Nanobody substitutions against acyl-CoA-binding protein

The target was acyl-CoA-binding protein, with the sequence: MTTFEEAAQKVKEFTKKPSNDELLSLYGLYKQGTDGDCNISEPWAVQVEAKAKYNAWNALKGTSKEDAKAKYVALYEQLATKYA

The starting binder was a nanobody, numbered here sequentially along its chain: QVQLQESGGGLVQPGGSLRLSCAASGFSFWRYSMSWVRQAPGEGREWVSRITSILDSTYYADSVKGRFTIARDNVKNTLYLLMDSLKSDDTAVYYCARDKSDYDYSDEYDYWGQGTQVTVSS

All structures and binding outcomes below were computed, and none was measured in an experiment.

The first step combined R31→L in the nanobody's CDR1 loop with S57→F in CDR2, and the result was predicted to bind worse than the starting design. R31 had rested against target K12, while S57 had only grazed target V48 and E49. The variant could not be placed reliably on the target, so neither new hydrophobic side chain could be singled out as the cause. The starting design remained the current lead.

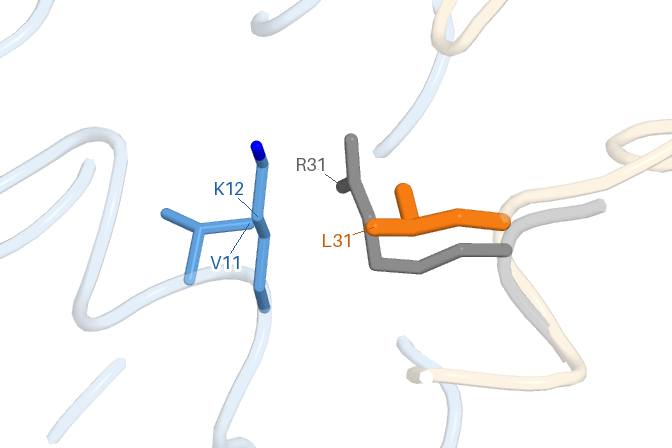
Binder R31→L beside target V11 and K12, with the old side chain in gray, the new one in orange and target residues in blue. The close-ups each come from a single predicted structure, whose polar contacts are dashed; a bond that most other predictions lack is treated as absent in the text.

With S53→Y in CDR2 and S101→D in CDR3, computed binding went up sharply. S101 had made no lasting contact, whereas D101 formed a salt bridge with target K12, pairing a carboxylate with the positively charged lysine. Y53 kept the backbone hydrogen bond to target K17 but gave up the serine's bond to target E49. Next to it, binder I54 shifted away from target N20 and L23 toward Y27 and K53. The new charge pair and the rearranged loop could both have helped, and this step did not separate them. Both substitutions were carried forward.

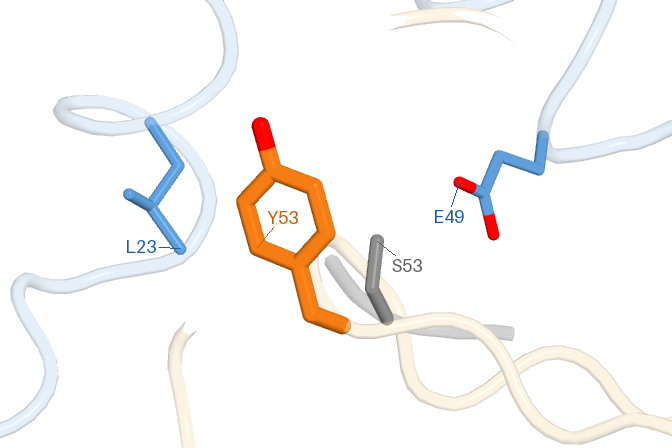
Binder S53→Y with target L23 and E49.

Pairing S28→D with D101→E sent computed binding far below that of the current lead. S28 had hydrogen-bonded to the target backbone at K12 and F14, but D28 merely lay against target K12 and E13. Aspartate cannot donate a hydrogen bond as serine does, and its charge may have been unwelcome beside a glutamate. E101 preserved the salt bridge to target K12, which made position 28 the likelier source of trouble, although a cost from the longer acid could not be excluded. Neither was kept.

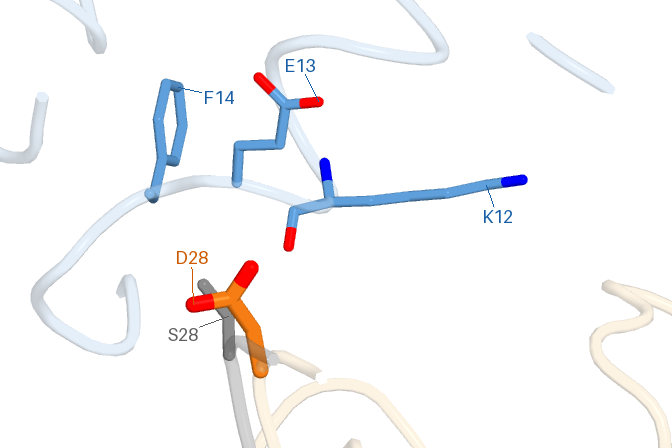
Binder S28→D with target K12, E13 and F14.

The next step introduced L55→N and Y59→N, giving a design predicted to bind much worse. L55 had sat against target N20 and E49, and N55 was left with just a backbone hydrogen bond to N20. Position 59 went from a marginal contact with target E49 to no steady contact. Binder T52 and I54 also lost their hydrogen bonds to the target, suggesting that the polar replacements unsettled CDR2 more widely. The pair was dropped.

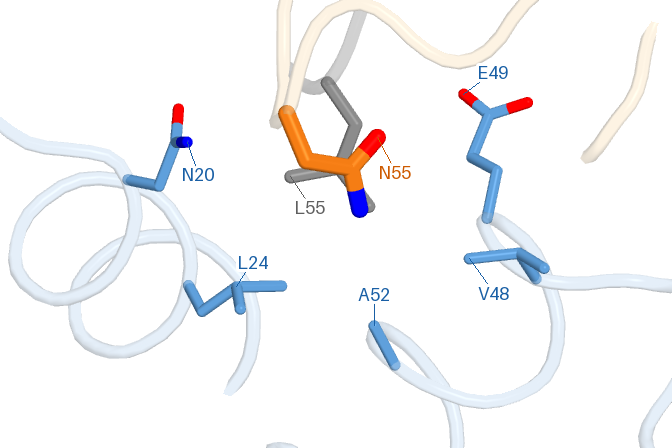
Binder L55→N among target N20, L24, V48, E49 and A52.

On its own, S57→T left computed binding essentially unchanged. In the current lead, S57 touched target E49 and hydrogen-bonded to it, and threonine did the same. Both residues offer a hydroxyl to the carboxylate, and the added methyl group apparently contributed little. Serine was retained.

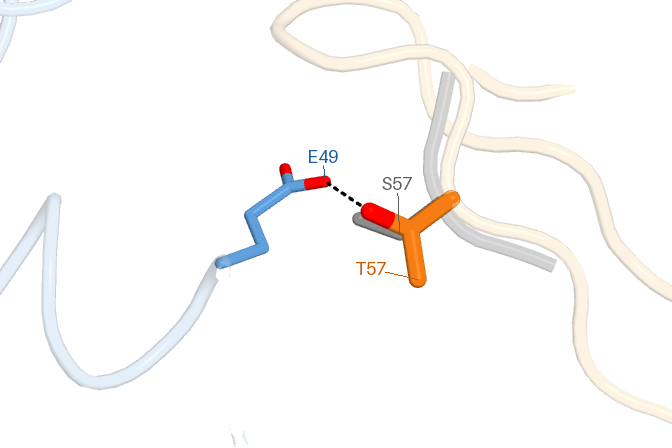
Binder S57→T next to target E49.

After W30→Q in CDR1, computed binding fell steeply. The tryptophan had hydrogen-bonded to the backbone of target F14 and lain across target F14, K16, K17, P18 and L23. No dependable bound arrangement emerged for the glutamine variant. Glutamine can donate a hydrogen bond but lacks the broad, rigid face of an indole, so the result suggested that the ring anchored the nanobody on this target loop. W30 stayed.

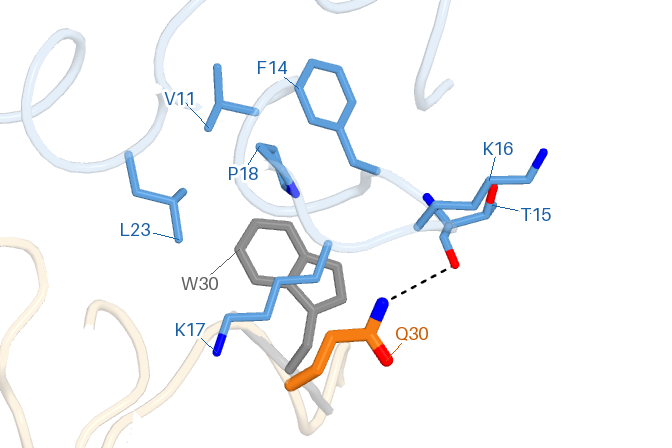
Binder W30→Q with target V11, the stretch from F14 to P18, and L23.

A design carrying L55→W and the reversion D101→S was predicted to bind far worse than the current lead. W55 kept the leucine's contacts with target N20 and E49 and also reached L24, V48 and A52, but binder I54 lost its hold on target L24 and Y27. S101 gave up the salt bridge to target K12. The missing charge pair, crowding by the tryptophan, or both could have outweighed the wider contact at position 55. Both substitutions were discarded.

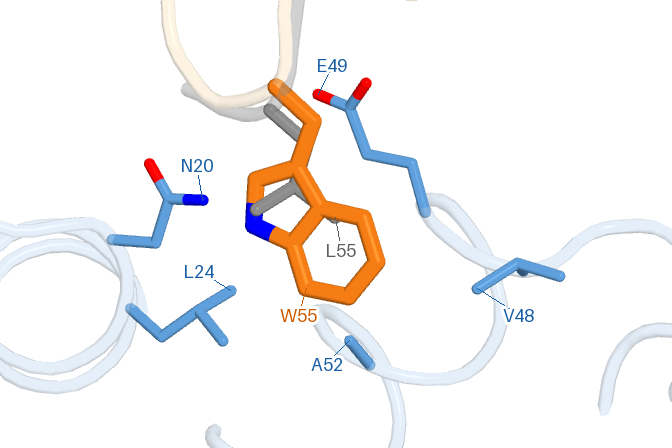
Binder L55→W among target N20, L24, V48, E49 and A52.

Computed binding went down when R31→Y was combined with I54→T. Y31 leaned on target K12 much as the arginine had. The change at position 54 was more visible: isoleucine had contacted target L24, Y27 and K53, whereas threonine kept only K53 and exchanged a backbone hydrogen bond to target K17 for a hydrogen bond to target E49. Loss of hydrophobic contact was a plausible cause, though the tyrosine's part was not isolated. The current lead was unchanged.

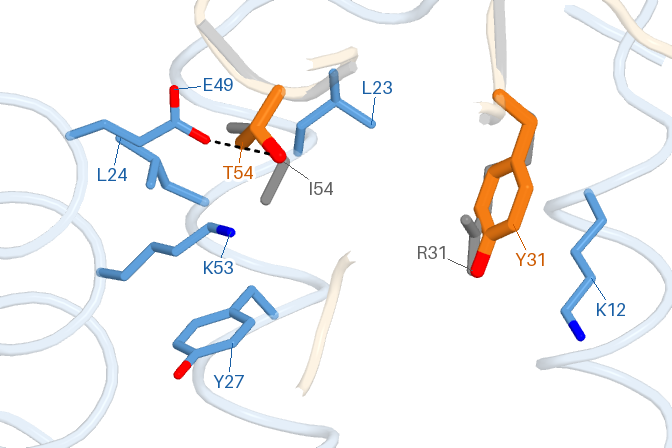
Binder I54→T and R31→Y with target K12, L23, L24, Y27, E49 and K53.

The single substitution I54→E was also predicted to bind worse. Glutamate kept the backbone hydrogen bond to target K17 and gained a salt bridge with target K53. However, it lost the contacts with target L24 and Y27 and brought its negative charge close to target E49. The salt bridge apparently did not repay the repulsion and lost nonpolar contact, and isoleucine was kept.

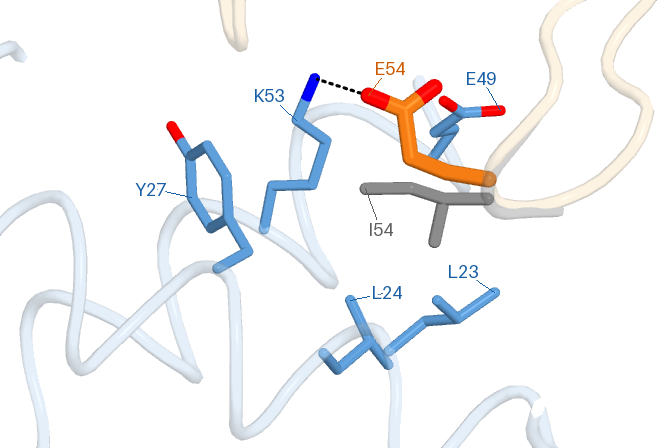
Binder I54→E with target L23, L24, Y27, E49 and K53.

With S33→D in CDR1, computed binding went up. Neither serine nor aspartate made steady contact with the target, so direct contacts did not explain the gain. Elsewhere, binder Y53 and I54 settled against target L23, and binder L55 gained a backbone hydrogen bond to target N20, while the hydrogen bonds from binder T52 to target E49 and from binder I54 to target K17 disappeared. The substitution may have acted indirectly, by changing how CDR2 sat. D33 became part of the current lead.

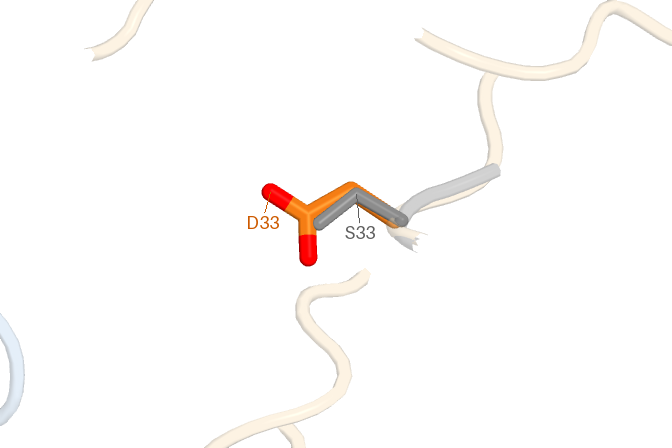
Binder S33→D, with no target residue near enough to be drawn.

The following step, W30→Y, lowered computed binding by a wide margin. Tyrosine preserved the hydrogen bond to the backbone of target F14 and still touched F14 and K17, but it no longer reached target P18 or L23. An aromatic ring with a hydrogen bond donor therefore seemed insufficient, and the larger surface of tryptophan was probably needed to cover those nonpolar residues. The substitution was not kept.

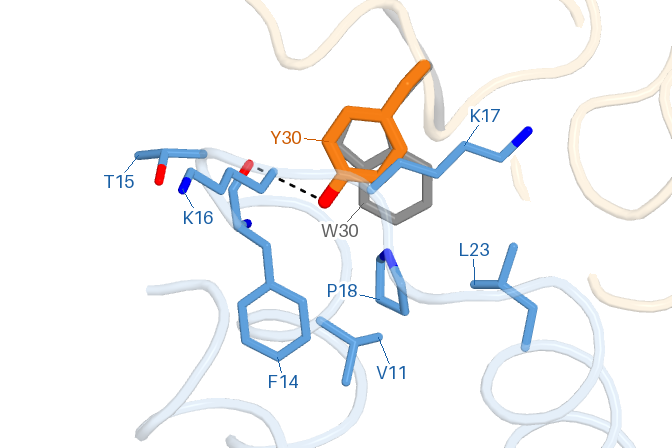
Binder W30→Y with target residues including F14, K17, P18 and L23.

Together, S28→R and D107→G gave a design predicted to bind better. R28 traded the serine's hydrogen bonds to the target backbone at K12 and F14 for one at E13, lay along target E13 and T15, and formed a salt bridge with E13. Position 107 in CDR3 had no steady contact before or after, and binder R31 now sat near the like charge of target K12. The new salt bridge was the most visible gain, but an indirect effect of glycine on CDR3 was also possible. Both substitutions entered the current lead.

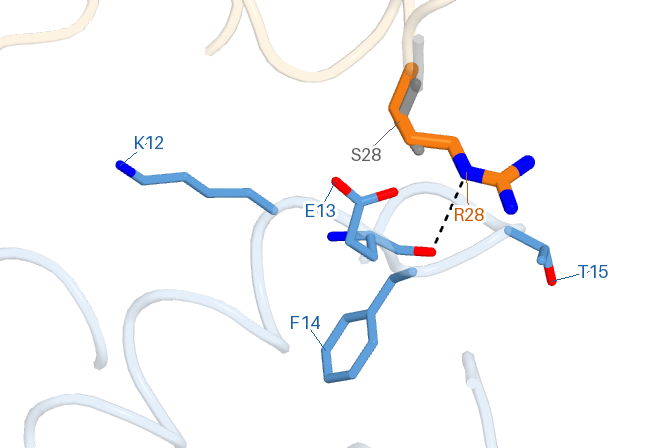
Binder S28→R alongside target K12, E13, F14 and T15.

The reversion Y53→S made computed binding drop sharply. Serine kept the backbone hydrogen bond to target K17 and regained a bond to target E49, but the tyrosine's contact with target L23 was gone. Binder T52 and I54 recovered hydrogen bonds, while binder R28 lost its salt bridge and binder L55 lost its bond to target N20. Tested alone, this substitution showed that the tyrosine mattered, perhaps because its ring supported a placement of the loops that extra polar contacts could not replace. Y53 was retained.

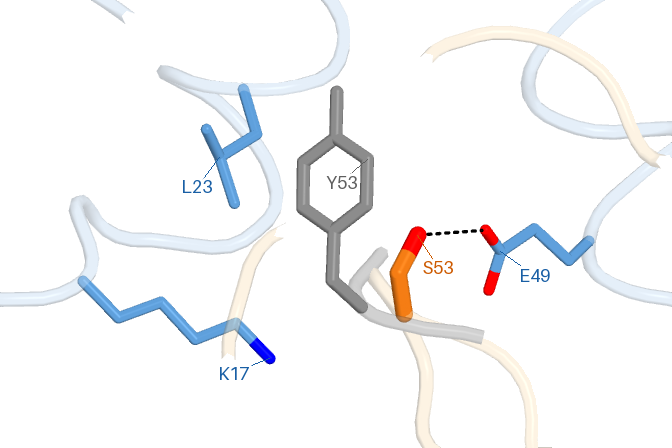
Binder Y53→S with target K17, L23 and E49.

When R28→N accompanied Y53→S, the design was again predicted to bind much worse than the current lead. N28 replaced the arginine's contacts at target E13 and T15 with hydrogen bonds to the target backbone at K12 and F14, like the original serine. S53 again lacked the contact with target L23. Since Y53→S alone had caused a large loss, the step said little about asparagine. Neither substitution was adopted.

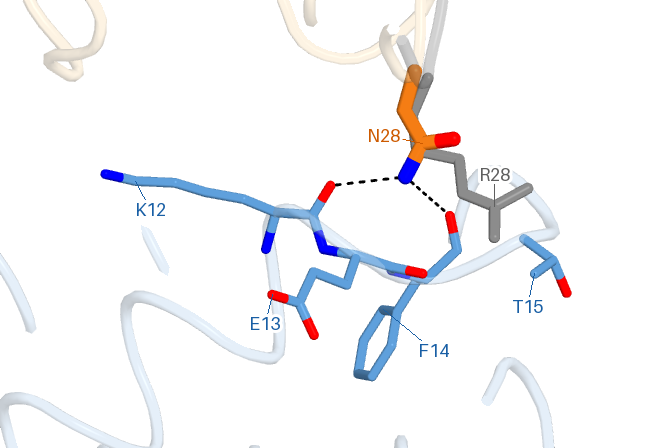
Binder R28→N alongside target K12, E13, F14 and T15.

Y53→A together with S106→D drove computed binding far down. Alanine maintained the backbone hydrogen bond to target K17 but could not reach target L23, and position 106 made no steady contact in either form. As with Y53→S alone, binder R28 lost its salt bridge and binder L55 lost its bond to target N20. That resemblance pointed to the missing ring, although D106 may have contributed. The pair was set aside.

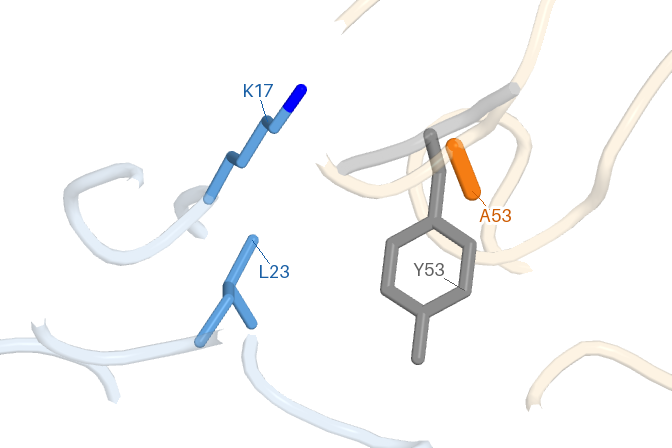
Binder Y53→A near target K17 and L23.

The I54→V variant was predicted to bind about as well as the current lead. Valine kept the isoleucine's contacts with target L23 and L24 and also touched target K53. A slightly smaller branched hydrophobic residue thus appeared to serve these leucines equally well, in contrast to the glutamate tried earlier. With no clear gain, I54 stayed.

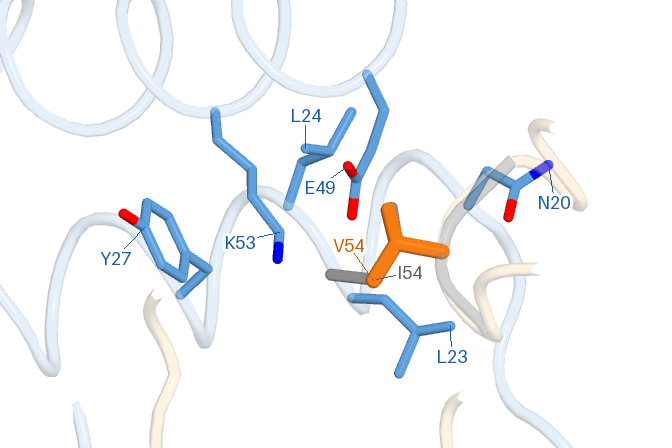
Binder I54→V among target N20, L23, L24, Y27, E49 and K53.

Combining Y53→R with D104→N brought a large fall in computed binding. R53 kept the backbone hydrogen bond to target K17, but lost the contact with target L23 and put a positive charge near target K53. N104 reduced a salt bridge with target K31 to a hydrogen bond, while also removing a like-charge approach to target D35. The salt bridges of binder R28 and D101 were lost too. Both substitutions made the binder more positive against a lysine-rich surface, which may have compounded the loss of the tyrosine. Neither was carried forward.

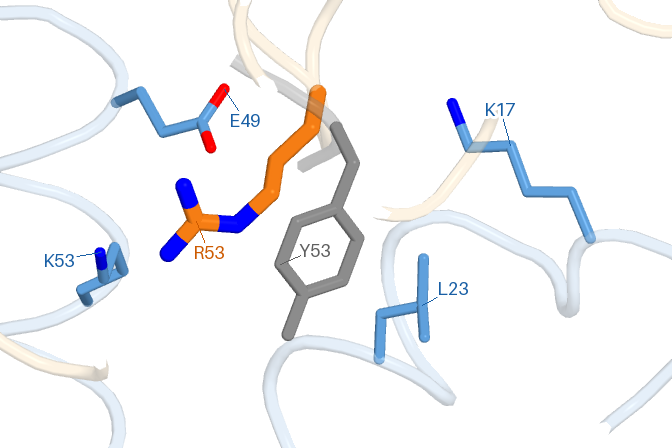
Binder Y53→R with target K17, L23, E49 and K53.

The reversion R28→S made no appreciable difference to computed binding. Serine gave up the salt bridge with target E13 and restored its hydrogen bonds to the target backbone at K12 and F14, while binder W30 regained contact with target K16. The two ways of holding this stretch seemed roughly equivalent. That suggested the earlier gain from S28→R and D107→G owed something to the glycine, despite its lack of contacts. The current lead kept R28.

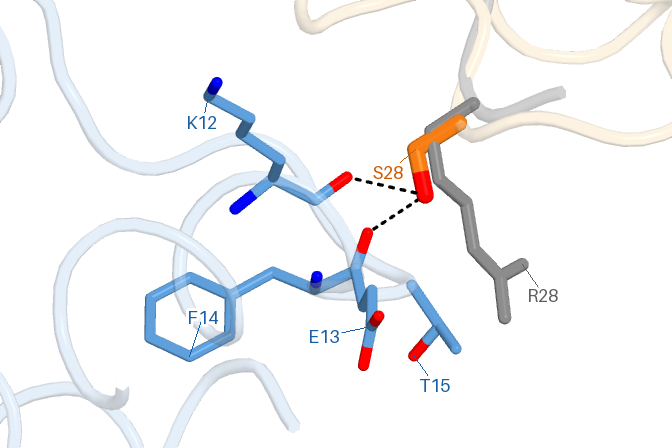
Binder R28→S alongside target K12, E13, F14 and T15.

With L55→G and S57→T, the nanobody was predicted to bind far worse. Glycine retained the backbone hydrogen bond to target N20 but lost the leucine's close fit against target N20, V48 and E49. T57 touched target E49 just as serine had. Because S57→T had been neutral in an earlier design, removal of the leucine was the likelier cause, through lost contact or a more flexible loop. The substitutions were not kept.

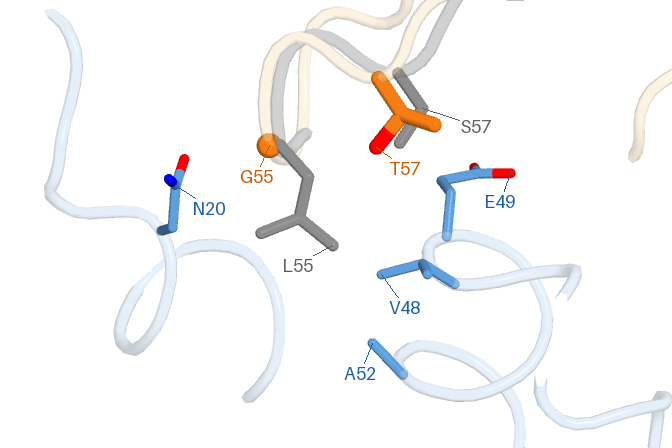
Binder L55→G and S57→T with target N20, V48, E49 and A52.

The best design overall carried S28→R, S33→D, S53→Y, S101→D and D107→G. It was predicted to bind far better than the starting nanobody, and its interface was modeled with confidence.

Its sequence was: QVQLQESGGGLVQPGGSLRLSCAASGFRFWRYDMSWVRQAPGEGREWVSRITYILDSTYYADSVKGRFTIARDNVKNTLYLLMDSLKSDDTAVYYCARDKDDYDYSGEYDYWGQGTQVTVSS

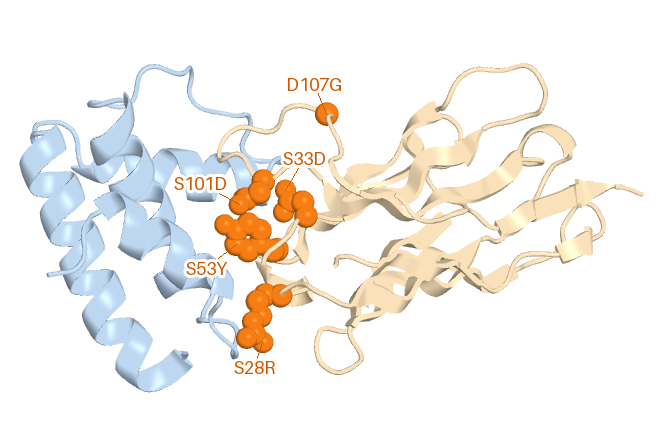
The whole final complex, with the target in pale blue, the binder in pale orange and the side chains that differ from the start as orange spheres.

Taken together, the predictions favored a binder with large aromatic side chains around target L23 and the loop from F14 to P18. Binder position 30 called for tryptophan, which both bonded to the target backbone and covered P18 and L23, and position 53 did best with tyrosine. Beside them, the models preferred medium-sized aliphatic residues: isoleucine or valine at 54 against target L23 and L24, and leucine at 55 against target N20, V48 and E49, although position 55 was only varied in paired substitutions.

Around that center, the favored design met the target's lysines with acids, setting binder D56 against K17, D101 against K12 and D104 against K31, though none of these pairs was tested in isolation. Binder position 28 accepted either serine or arginine, each bonding to the target backbone. D33, and possibly G107, improved computed binding without steady target contact. The predictions argued against shrinking either aromatic residue or placing an acid at 54 and, less directly, against an acid at 28, threonine at 54, arginine at 53, or a polar, very small or very large residue at 55. An added hydrogen bond or salt bridge did not make up for losing the nonpolar contacts at positions 53 and 54.